The target is the co-chaperonin GroES from Oleispira antarctica, which forms the lid of the GroEL protein-folding chamber. The site is a set of strands rich in valine and glycine, bordered by charged residues, loops and the end of the chain.

Target sequence: MKIRPLHDRIVVRRKEEETATAGGIILPGAAAEKPNQGVVISVGTGRILDNGSVQALAVNEGDVVVFGKYSGQNTIDIDGEELLILNESDIYGVLEA

The binder is a nanobody, with this starting sequence: EVQLVESGGGLVQPGRSLTLSCAASGSITDSHRMGWYRQAPGKQRELVAAIQFGFTFYADSVKGRFTISRDNAKNSIYLQMNSLRPEDTALYYCARRVSSRTRDAYWGQGTQVTVSS

Folding the sequences together gives this model.
Amino acid sequence: MKIRPLHDRIVVRRKEEETATAGGIILPGAAAEKPNQGVVISVGTGRILDNGSVQALAVNEGDVVVFGKYSGQNTIDIDGEELLILNESDIYGVLEA
Amino acid sequence: EVQLVESGGGLVQPGRSLTLSCAASGSITDSHRMGWYRQAPGKQRELVAAIQFGFTFYADSVKGRFTISRDNAKNSIYLQMNSLRPEDTALYYCARRVSSRTRDAYWGQGTQVTVSS
């Protein structure tokens, strides 16, 4: 099963959290904050402009992105995997080397 | 400049497995976006799998059958291809993304995979 995002929406898989530290100590403060990073799984066709043309999105499938904390509330489970559905404006940037 | 050399391609029967390797001339790290692309005759080159910062991406057509991995100590990435189908026949390229904005990349020469009875 898969989802096709519409317009300026972007499907992202969030970074997986570590289950334990080396030495077995749980770090509640750091471990409690979910990373706002993920990989782009799928992108919509783009923003539809007033003249009917489509402005392509600034991210592509496979990009690793950083996004806002608000966007963690828009999720869907597909094949046992939690995916986020974000707007382009929720994405702050693409991580590069 | 980074040189990438693919190996491991060949002729295999449907349902079999094959492992592709890509050796980089320079050091690679988790921050480097590395990927496998393929191009079948008459088709556009497509992204098959990518890895960066511990994230992996797979095209829908290969999800569940192909696995990308990275071994930074060997400056190498790999593509494990299981349950191969005739539709997987293509020239497979290893790539290192230079810029996500321009999609410039360092490319290997490619290794041919042919899946046929």
């Amino acid at each position: 099963m898969k989802i096709r995002p519409l317009h300026d929406r972007i499907v992202v898989r969030r970074k997986e959290e570590e289950t334990a530290t080396a030495g077995g100590i749980i770090l509640p403060g750091a471990a409690a904050e979910k990373p706002n990073q993920g990989v782009v799984i799928s992108v919509g066709t783009g923003r539809i402009l007033d003249n009917g043309s489509v402005q392509a999105l600034a991210v592509n499938e496979g990009d690793v992105v950083v996004f806002g904390k608000y966007s963690g509330q828009n999720t869907i489970d597909i094949d046992g995997e939690e995916l986020l559905i974000l707007n382009e404006s929720d994405i702050y940037g693409v991580l590069e080397a | 400049e980074v040189q990438l050399v693919e190996s491991g391609g060949g002729l295999v029967q449907p349902g079999r497995s094959l492992t592709l390797s890509c050796a980089a001339s320079g050091s690679i790290t988790d921050s480097h976006r590395m990927g496998w692309y393929r191009q079948a005759p008459g088709k556009q080159r497509e992204l098959v799998a990518a890895i960066q910062f511990g994230f992996t991406f797979y095209a829908d057509s290969v999800k569940g059958r192909f696995t990308i991995s990275r071994d930074n100590a060997k400056n190498s990435i790999y593509l494990q291809m299981n349950s191969l189908r005739p539709e997987d026949t293509a020239l497979y390229y290893c790539a290192r993304r230079v810029s996500s904005r321009t999609r410039d990349a360092y490319w290997g020469q490619g290794t041919q995979v042919t899946v046929s009875s």

Residues are numbered sequentially along each chain, not by an antibody scheme. All structures and outcomes here are computed from a structural model, so they are plausible but untested by experiment. Each design is made from, and compared with, the parent sequence, meaning the best one so far.

## Design 1

In the binder's CDR2, Gln52 rests against target Val64, and Phe57 against target Ile41, Glu61 and Gly62. What follows from Gln52→Arg with Phe57→His?

Prediction: The design ranks far lower, and the model finds no reliable placement for it. A charge beside valine and a more polar ring beside isoleucine could each be responsible.

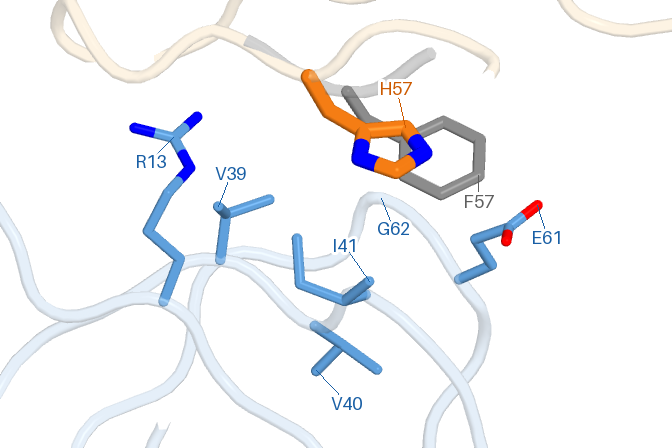
Phe57→His, with the old side chain gray, the new one orange, and target residues including Ile41, Glu61 and Gly62 blue. Throughout, dashed lines are the polar contacts of just the one model drawn; the description keeps to bonds found in a majority of the models.

## Design 2

The binder's Thr56, in CDR2, makes a backbone hydrogen bond to target Arg13. How does Thr56→Pro fare?

Prediction: Computed binding goes down sharply, leaving the complex uncertain. Proline has no amide hydrogen and restricts backbone shape, so it probably disrupts this main-chain pairing.

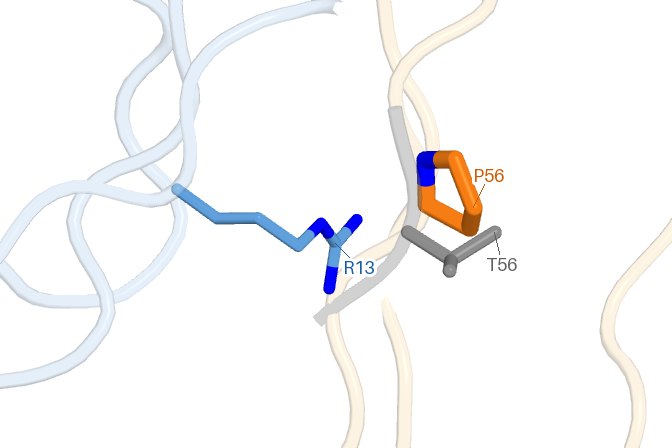
Thr56→Pro beside target Arg13.

## Design 3

The binder's Gln52 touches target Val64, while its CDR2 neighbor Phe55 lies across target Lys15, Gln37, Gly38, Val39 and Val64. What do Gln52→Trp and Phe55→His do together?

Prediction: They bring a large predicted loss, with no dependable bound structure. Tryptophan may be too bulky, or histidine too polar to cover the valines.

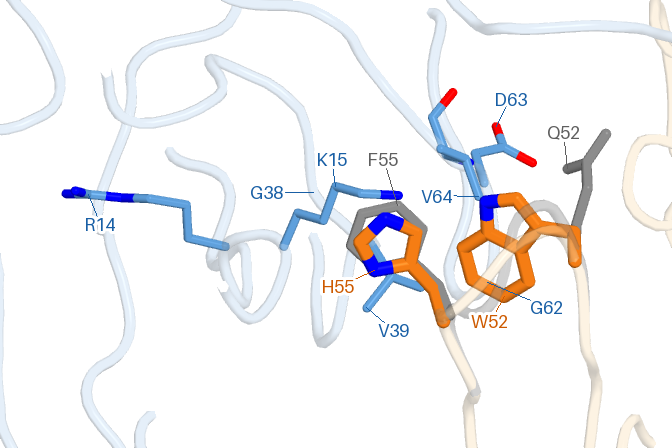
Gln52→Trp and Phe55→His, overlaid on the parent's pose, near target Lys15, Val39 and Val64.

## Design 4

Binder Phe53, in CDR2, contacts target Val64 and Leu95, and binder Ser100, in CDR3, touches and hydrogen-bonds to target Glu96. What is the effect of Phe53→Glu with Ser100→Lys?

Prediction: The pair is computed to be strongly unfavorable, and its contacts cannot be assigned. Lysine might seem to suit Glu96, but it may overshoot serine's short bond, while the new glutamate would face nonpolar side chains.

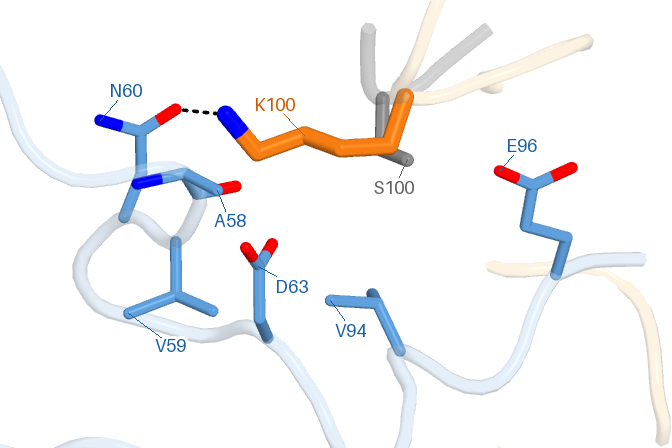
Ser100→Lys near target Asn60, Asp63 and Glu96.

## Design 5

Ser31, in the binder's CDR1, sits against the target's last residue, Ala97. How does Ser31→Met compare?

Prediction: It is predicted to bind worse, and its position on the target is uncertain. The longer side chain may be hard to accommodate, though no contacts are available to show this.

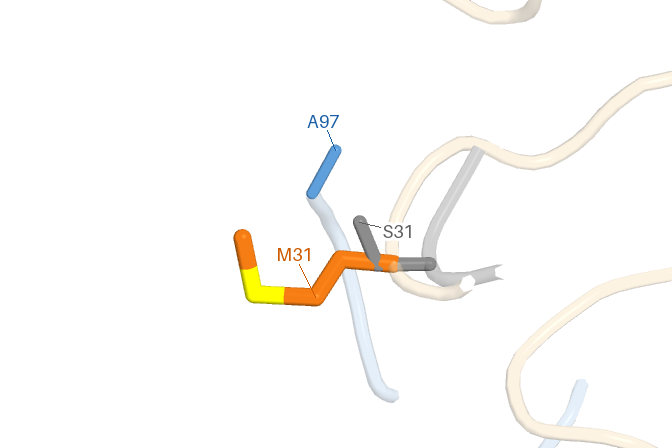
Ser31→Met beside target Ala97.

## Design 6

The ring of binder Phe53 leans on target Val64 and Leu95. What happens with Phe53→Met?

Prediction: This design ranks higher and becomes the parent sequence. Met53 keeps the Leu95 contact and gives up Val64. Elsewhere, binder Arg97 gains a hydrogen bond to the backbone of target Leu95, and binder Ser100 gains a backbone hydrogen bond to target Glu96.

In exchange, binder Arg33 loses its contact with target Gly62 and its salt bridge to target Asp63, and binder Arg103 loses its hydrogen bond to target Asn60. Flexible methionine may let CDR3 settle against the target's tail more closely than a rigid ring allows.

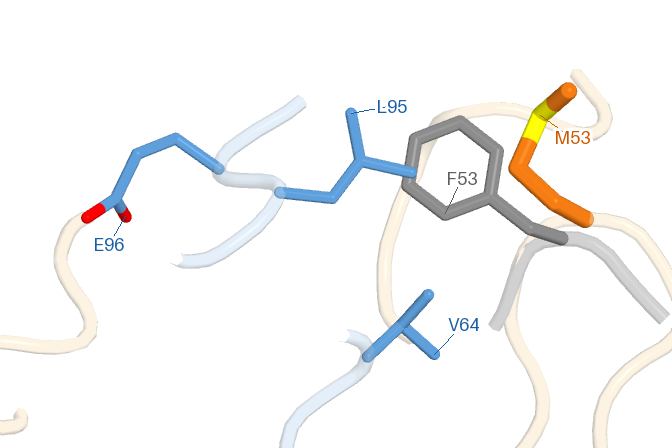
Phe53→Met with target Val64, Leu95 and Glu96.

## Design 7

Binder Ser31 now only grazes target Glu96 and Ala97, while binder Phe55 still covers the target patch around Gly38. What comes of Ser31→Ala with Phe55→Lys?

Prediction: The design is predicted to bind much worse, with no convincing complex. Lysine is the likelier cause, since it removes a flat ring and brings positive charge toward target Lys15, but neither replacement is tested alone.

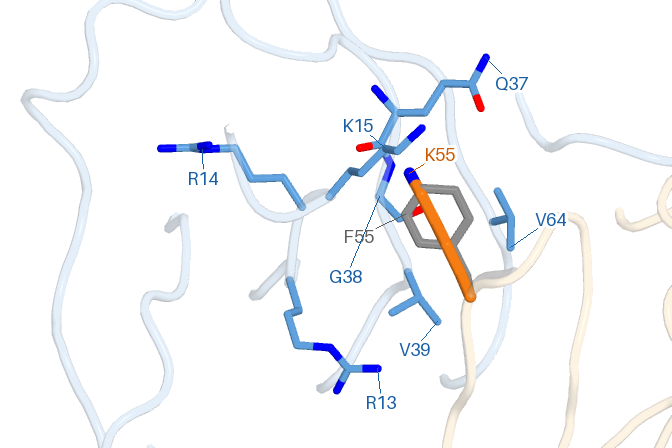
Phe55→Lys, overlaid on the parent's pose, near target Lys15, Gly38 and Val64.

## Design 8

In the parent sequence, binder Gln52 touches target Val64 and Leu95 and hydrogen-bonds to the Leu95 backbone. What does Gln52→His do?

Prediction: Computed binding falls steeply. His52 touches both residues but lacks the hydrogen bond, and binder Arg97 also loses its bond to that backbone. Binder Arg33 regains its salt bridge to target Asp63, which does not compensate. The stiffer ring probably cannot place a donor where glutamine does.

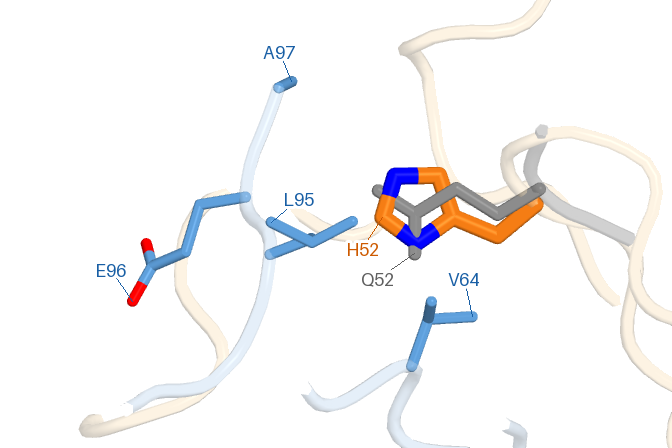
Gln52→His with target Val64, Leu95, Glu96 and Ala97.

## Design 9

Binder Gln52 and Arg97 both hydrogen-bond to the backbone of target Leu95, and Arg97, in CDR3, also forms a salt bridge with target Asp63. How do Gln52→Leu and Arg97→Asp fare?

Prediction: The predicted loss is large, and no trustworthy pose emerges. Neither new side chain can donate those hydrogen bonds, and aspartate would probably repel Asp63.

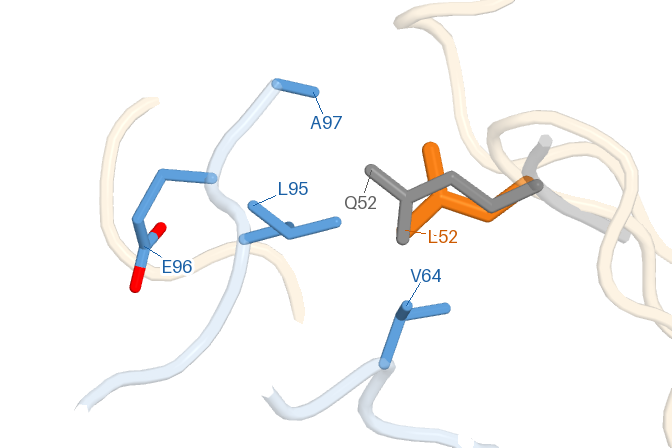
Gln52→Leu near target Val64 and Leu95.

## Design 10

Binder Phe57 covers target Ile41, Glu61 and Gly62, and binder Arg97 links target Asp63 and Leu95. What is expected of Phe57→Gly with Arg97→His?

Prediction: The design ranks much lower and cannot be placed with confidence. Glycine removes the whole packing surface of the ring, while histidine is shorter than arginine and mostly uncharged. Either could account for the result.

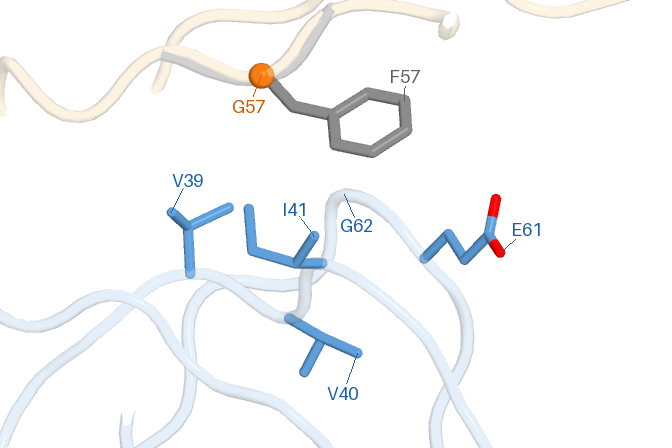
Phe57→Gly, overlaid on the parent's pose, near target Ile41, Glu61 and Gly62.

## Design 11

Arg33, in the binder's CDR1, only brushes target Glu61, Gly62 and Asp63. Binder Phe55 spans target Lys15, Gln37, Gly38, Val39 and Val64. What do Arg33→Tyr and Phe55→Tyr produce?

Prediction: They give a predicted gain, and both join Met53 in the parent sequence. Tyr33 lies against Gly62 and hydrogen-bonds to its backbone, while Tyr55 keeps the contacts phenylalanine had. Glycine leaves its backbone accessible, which may suit a ring tipped with a hydroxyl. The new contacts point to position 33, although this design alone cannot divide the credit.

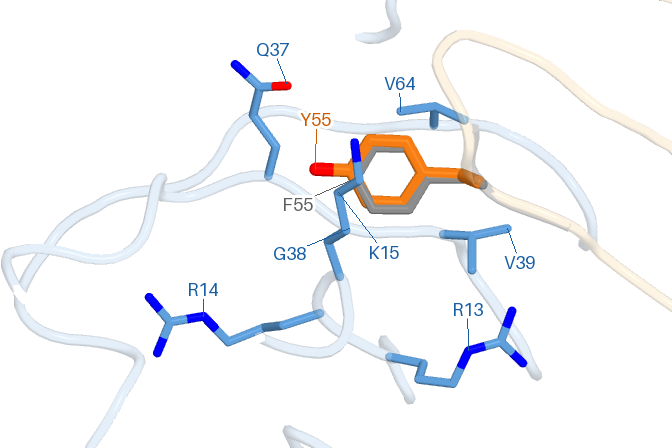
Phe55→Tyr with target Lys15, Gln37, Gly38, Val39 and Val64.

## Design 12

Binder Arg97 still pairs with target Asp63 and bonds to the backbone of target Leu95. What is the effect of Arg97→Ala?

Prediction: The replacement is computed to be highly unfavorable, and the bound arrangement becomes uncertain. Here the loss belongs to position 97 alone, probably because alanine offers neither the charge nor the reach to join those target residues.

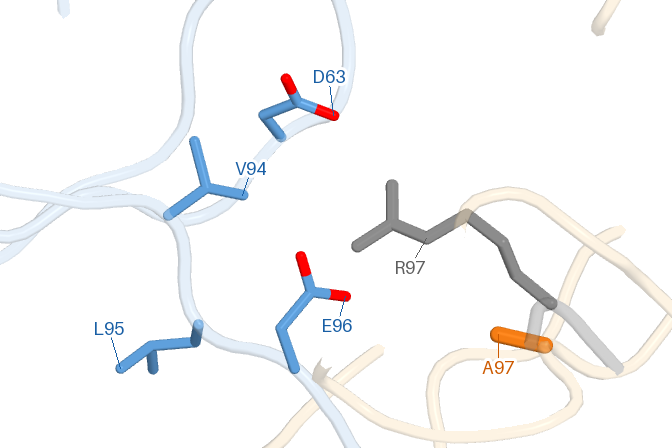
Arg97→Ala, overlaid on the parent's pose, near target Asp63 and Leu95.

## Design 13

Binder Tyr33 bonds to the backbone of target Gly62, and binder Tyr55 covers the target patch around Gly38. How do Tyr33→Phe and Tyr55→Glu compare with the parent sequence?

Prediction: Computed binding goes far down, with no well-defined complex. Phenylalanine lacks the hydroxyl for the Gly62 bond. Glutamate could in principle pair with target Lys15, but is probably a poor cover for the nearby valines.

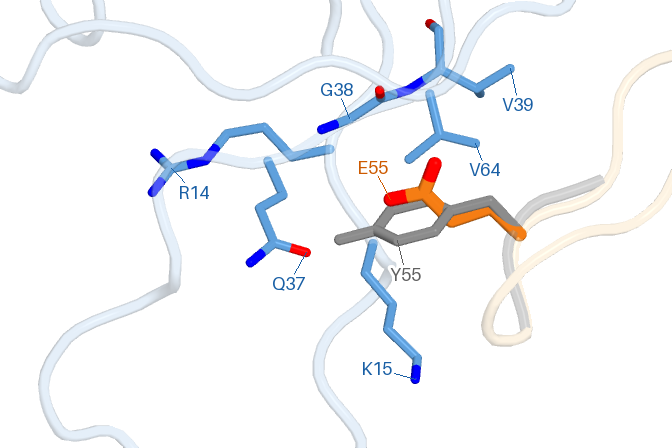
Tyr55→Glu, overlaid on the parent's pose, near target Lys15, Val39 and Val64.

## Design 14

Binder Met53 now makes only glancing contact with target Lys15 and Leu95, and binder Tyr55 lies over target Gly38 and its neighbors. What happens with Met53→Phe and Tyr55→Phe, which restore the starting residues?

Prediction: The design is predicted to bind far worse. Phe53 meets target Val64 and Leu95, Phe55 keeps the same patch, and binder Ser31, Ser100 and Arg103 gain packing contacts. However, binder Tyr33 loses both its bond and its packing with target Gly62, and binder Arg97 loses its bond to Leu95. The ring at 53 may shift the binder enough to break these bonds.

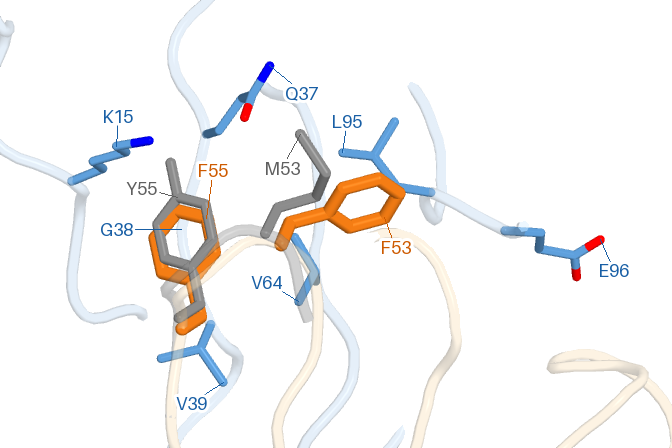
Met53→Phe and Tyr55→Phe near target Lys15, Gly38, Val64 and Leu95.

## Design 15

Binder Tyr33 engages target Gly62, and binder Arg97 engages target Asp63 and Leu95. What follows from Tyr33→Ala with Arg97→Pro?

Prediction: A large predicted loss follows, without a credible pose. Neither new side chain can make the old polar contacts, and proline may also distort CDR3. Design 12 suggests that losing the arginine could be enough.

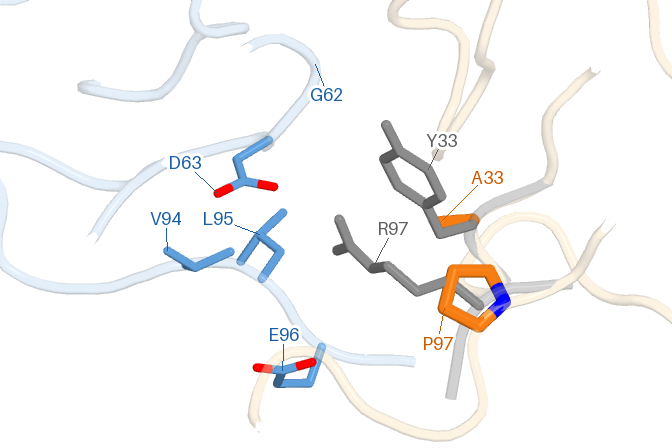
Tyr33→Ala and Arg97→Pro, overlaid on the parent's pose, near target Gly62, Asp63 and Leu95.

## Design 16

Binder Met53 lightly touches target Lys15 and Leu95. What does Met53→Phe do alone?

Prediction: It ranks far lower, and the model cannot settle on a placement. This agrees with designs 6 and 14. Since methionine makes so little contact, its advantage probably lies in leaving room for the rest of the interface.

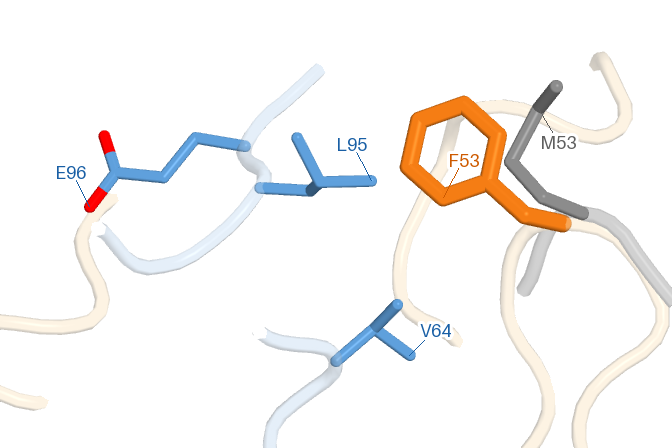
Met53→Phe with target Val64, Leu95 and Glu96.

## Design 17

Binder Thr56 has a backbone hydrogen bond to target Arg13, and binder Arg97 holds target Asp63 and Leu95. What results from Thr56→His with Arg97→Ser?

Prediction: The pair is computed to be very unfavorable, and its contacts are unresolved. Serine is uncharged and probably too short to stand in for arginine. Histidine could keep a backbone bond, but its own effect is unknown.

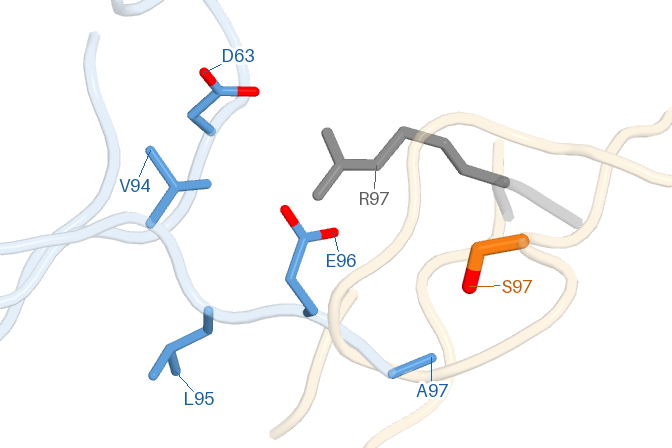
Arg97→Ser, overlaid on the parent's pose, near target Asp63, Leu95 and Glu96.

## Design 18

Binder Tyr55 rests on target Lys15, Gln37, Gly38, Val39 and Val64. How does Tyr55→Phe fare by itself?

Prediction: Computed binding is about the same, and the parent sequence keeps Tyr55. Phe55 retains all of these contacts except Val39, so the hydroxyl appears to matter little. This points to Tyr33 as the source of the gain in design 11, and to Phe53 as the source of the loss in design 14.

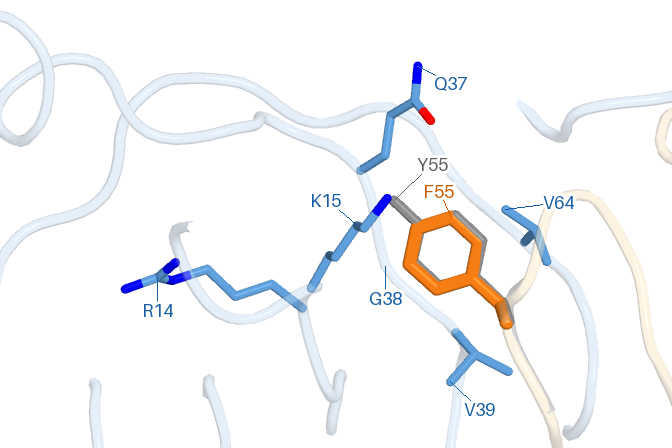
Tyr55→Phe with target Lys15, Gln37, Gly38, Val39 and Val64.

## Design 19

Binder Tyr55 sits beside target Lys15 on the strand patch, and binder Ser100 makes backbone and side-chain hydrogen bonds with target Glu96. What do Tyr55→Arg and Ser100→Tyr do?

Prediction: The design is predicted to bind much worse, with no reliable structure for the complex. Arginine may be repelled by Lys15, and tyrosine may be too large for serine's close approach to Glu96.

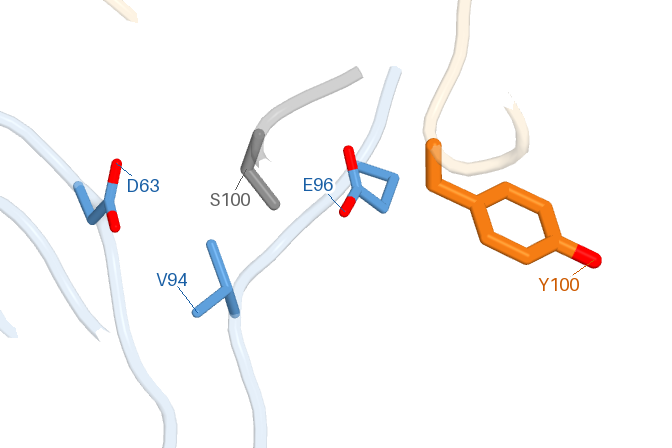
Ser100→Tyr, overlaid on the parent's pose, near target Asp63, Val94 and Glu96.

## What the predictions favor

The best sequence overall is that of design 11: EVQLVESGGGLVQPGRSLTLSCAASGSITDSHYMGWYRQAPGKQRELVAAIQMGYTFYADSVKGRFTISRDNAKNSIYLQMNSLRPEDTALYYCARRVSSRTRDAYWGQGTQVTVSS

It carries Arg33→Tyr, Phe53→Met and Phe55→Tyr and ranks far higher than the start, with a moderately confident predicted interface.

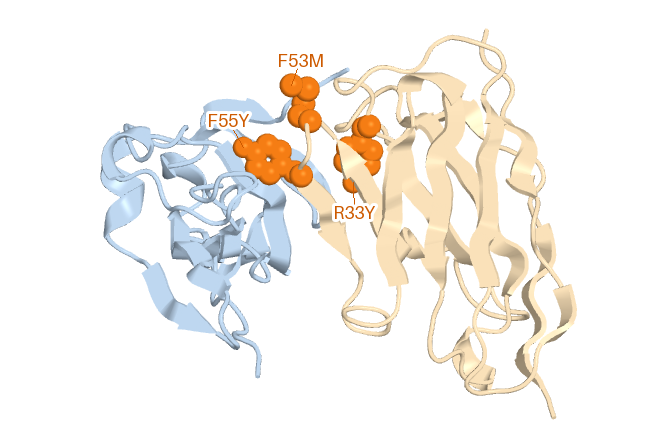
The final complex, with the target pale blue, the binder pale orange and the side chains that differ from the start as orange spheres.

On the target's strands, the predictions favor aromatic cover: tyrosine or phenylalanine at binder position 55 over target Gly38 and its neighbors, and binder Phe57 against target Ile41, although position 57 is only ever changed alongside another. At binder position 53, they prefer flexible methionine to phenylalanine.

Around this core, they favor hydrogen bonds to the target's backbone, from binder Tyr33 to target Gly62 and from binder Arg97 to target Leu95, with the arginine also pairing with target Asp63. The best design also keeps binder Gln52 against target Val64, a backbone bond from binder Thr56 to target Arg13, and small, polar binder Ser100 at target Glu96. The binder's framework residues Asp60 and Lys63 form modelled salt bridges to target Lys2 and Glu81, respectively, but their importance is untested.

In the binder, single replacements argue against methionine at 31, histidine at 52, phenylalanine at 53, proline at 56 and alanine at 97. Paired replacements suggest, less firmly, avoiding charge at 53 or 55, large side chains at 100, and other substitutes for Gln52 or Arg97.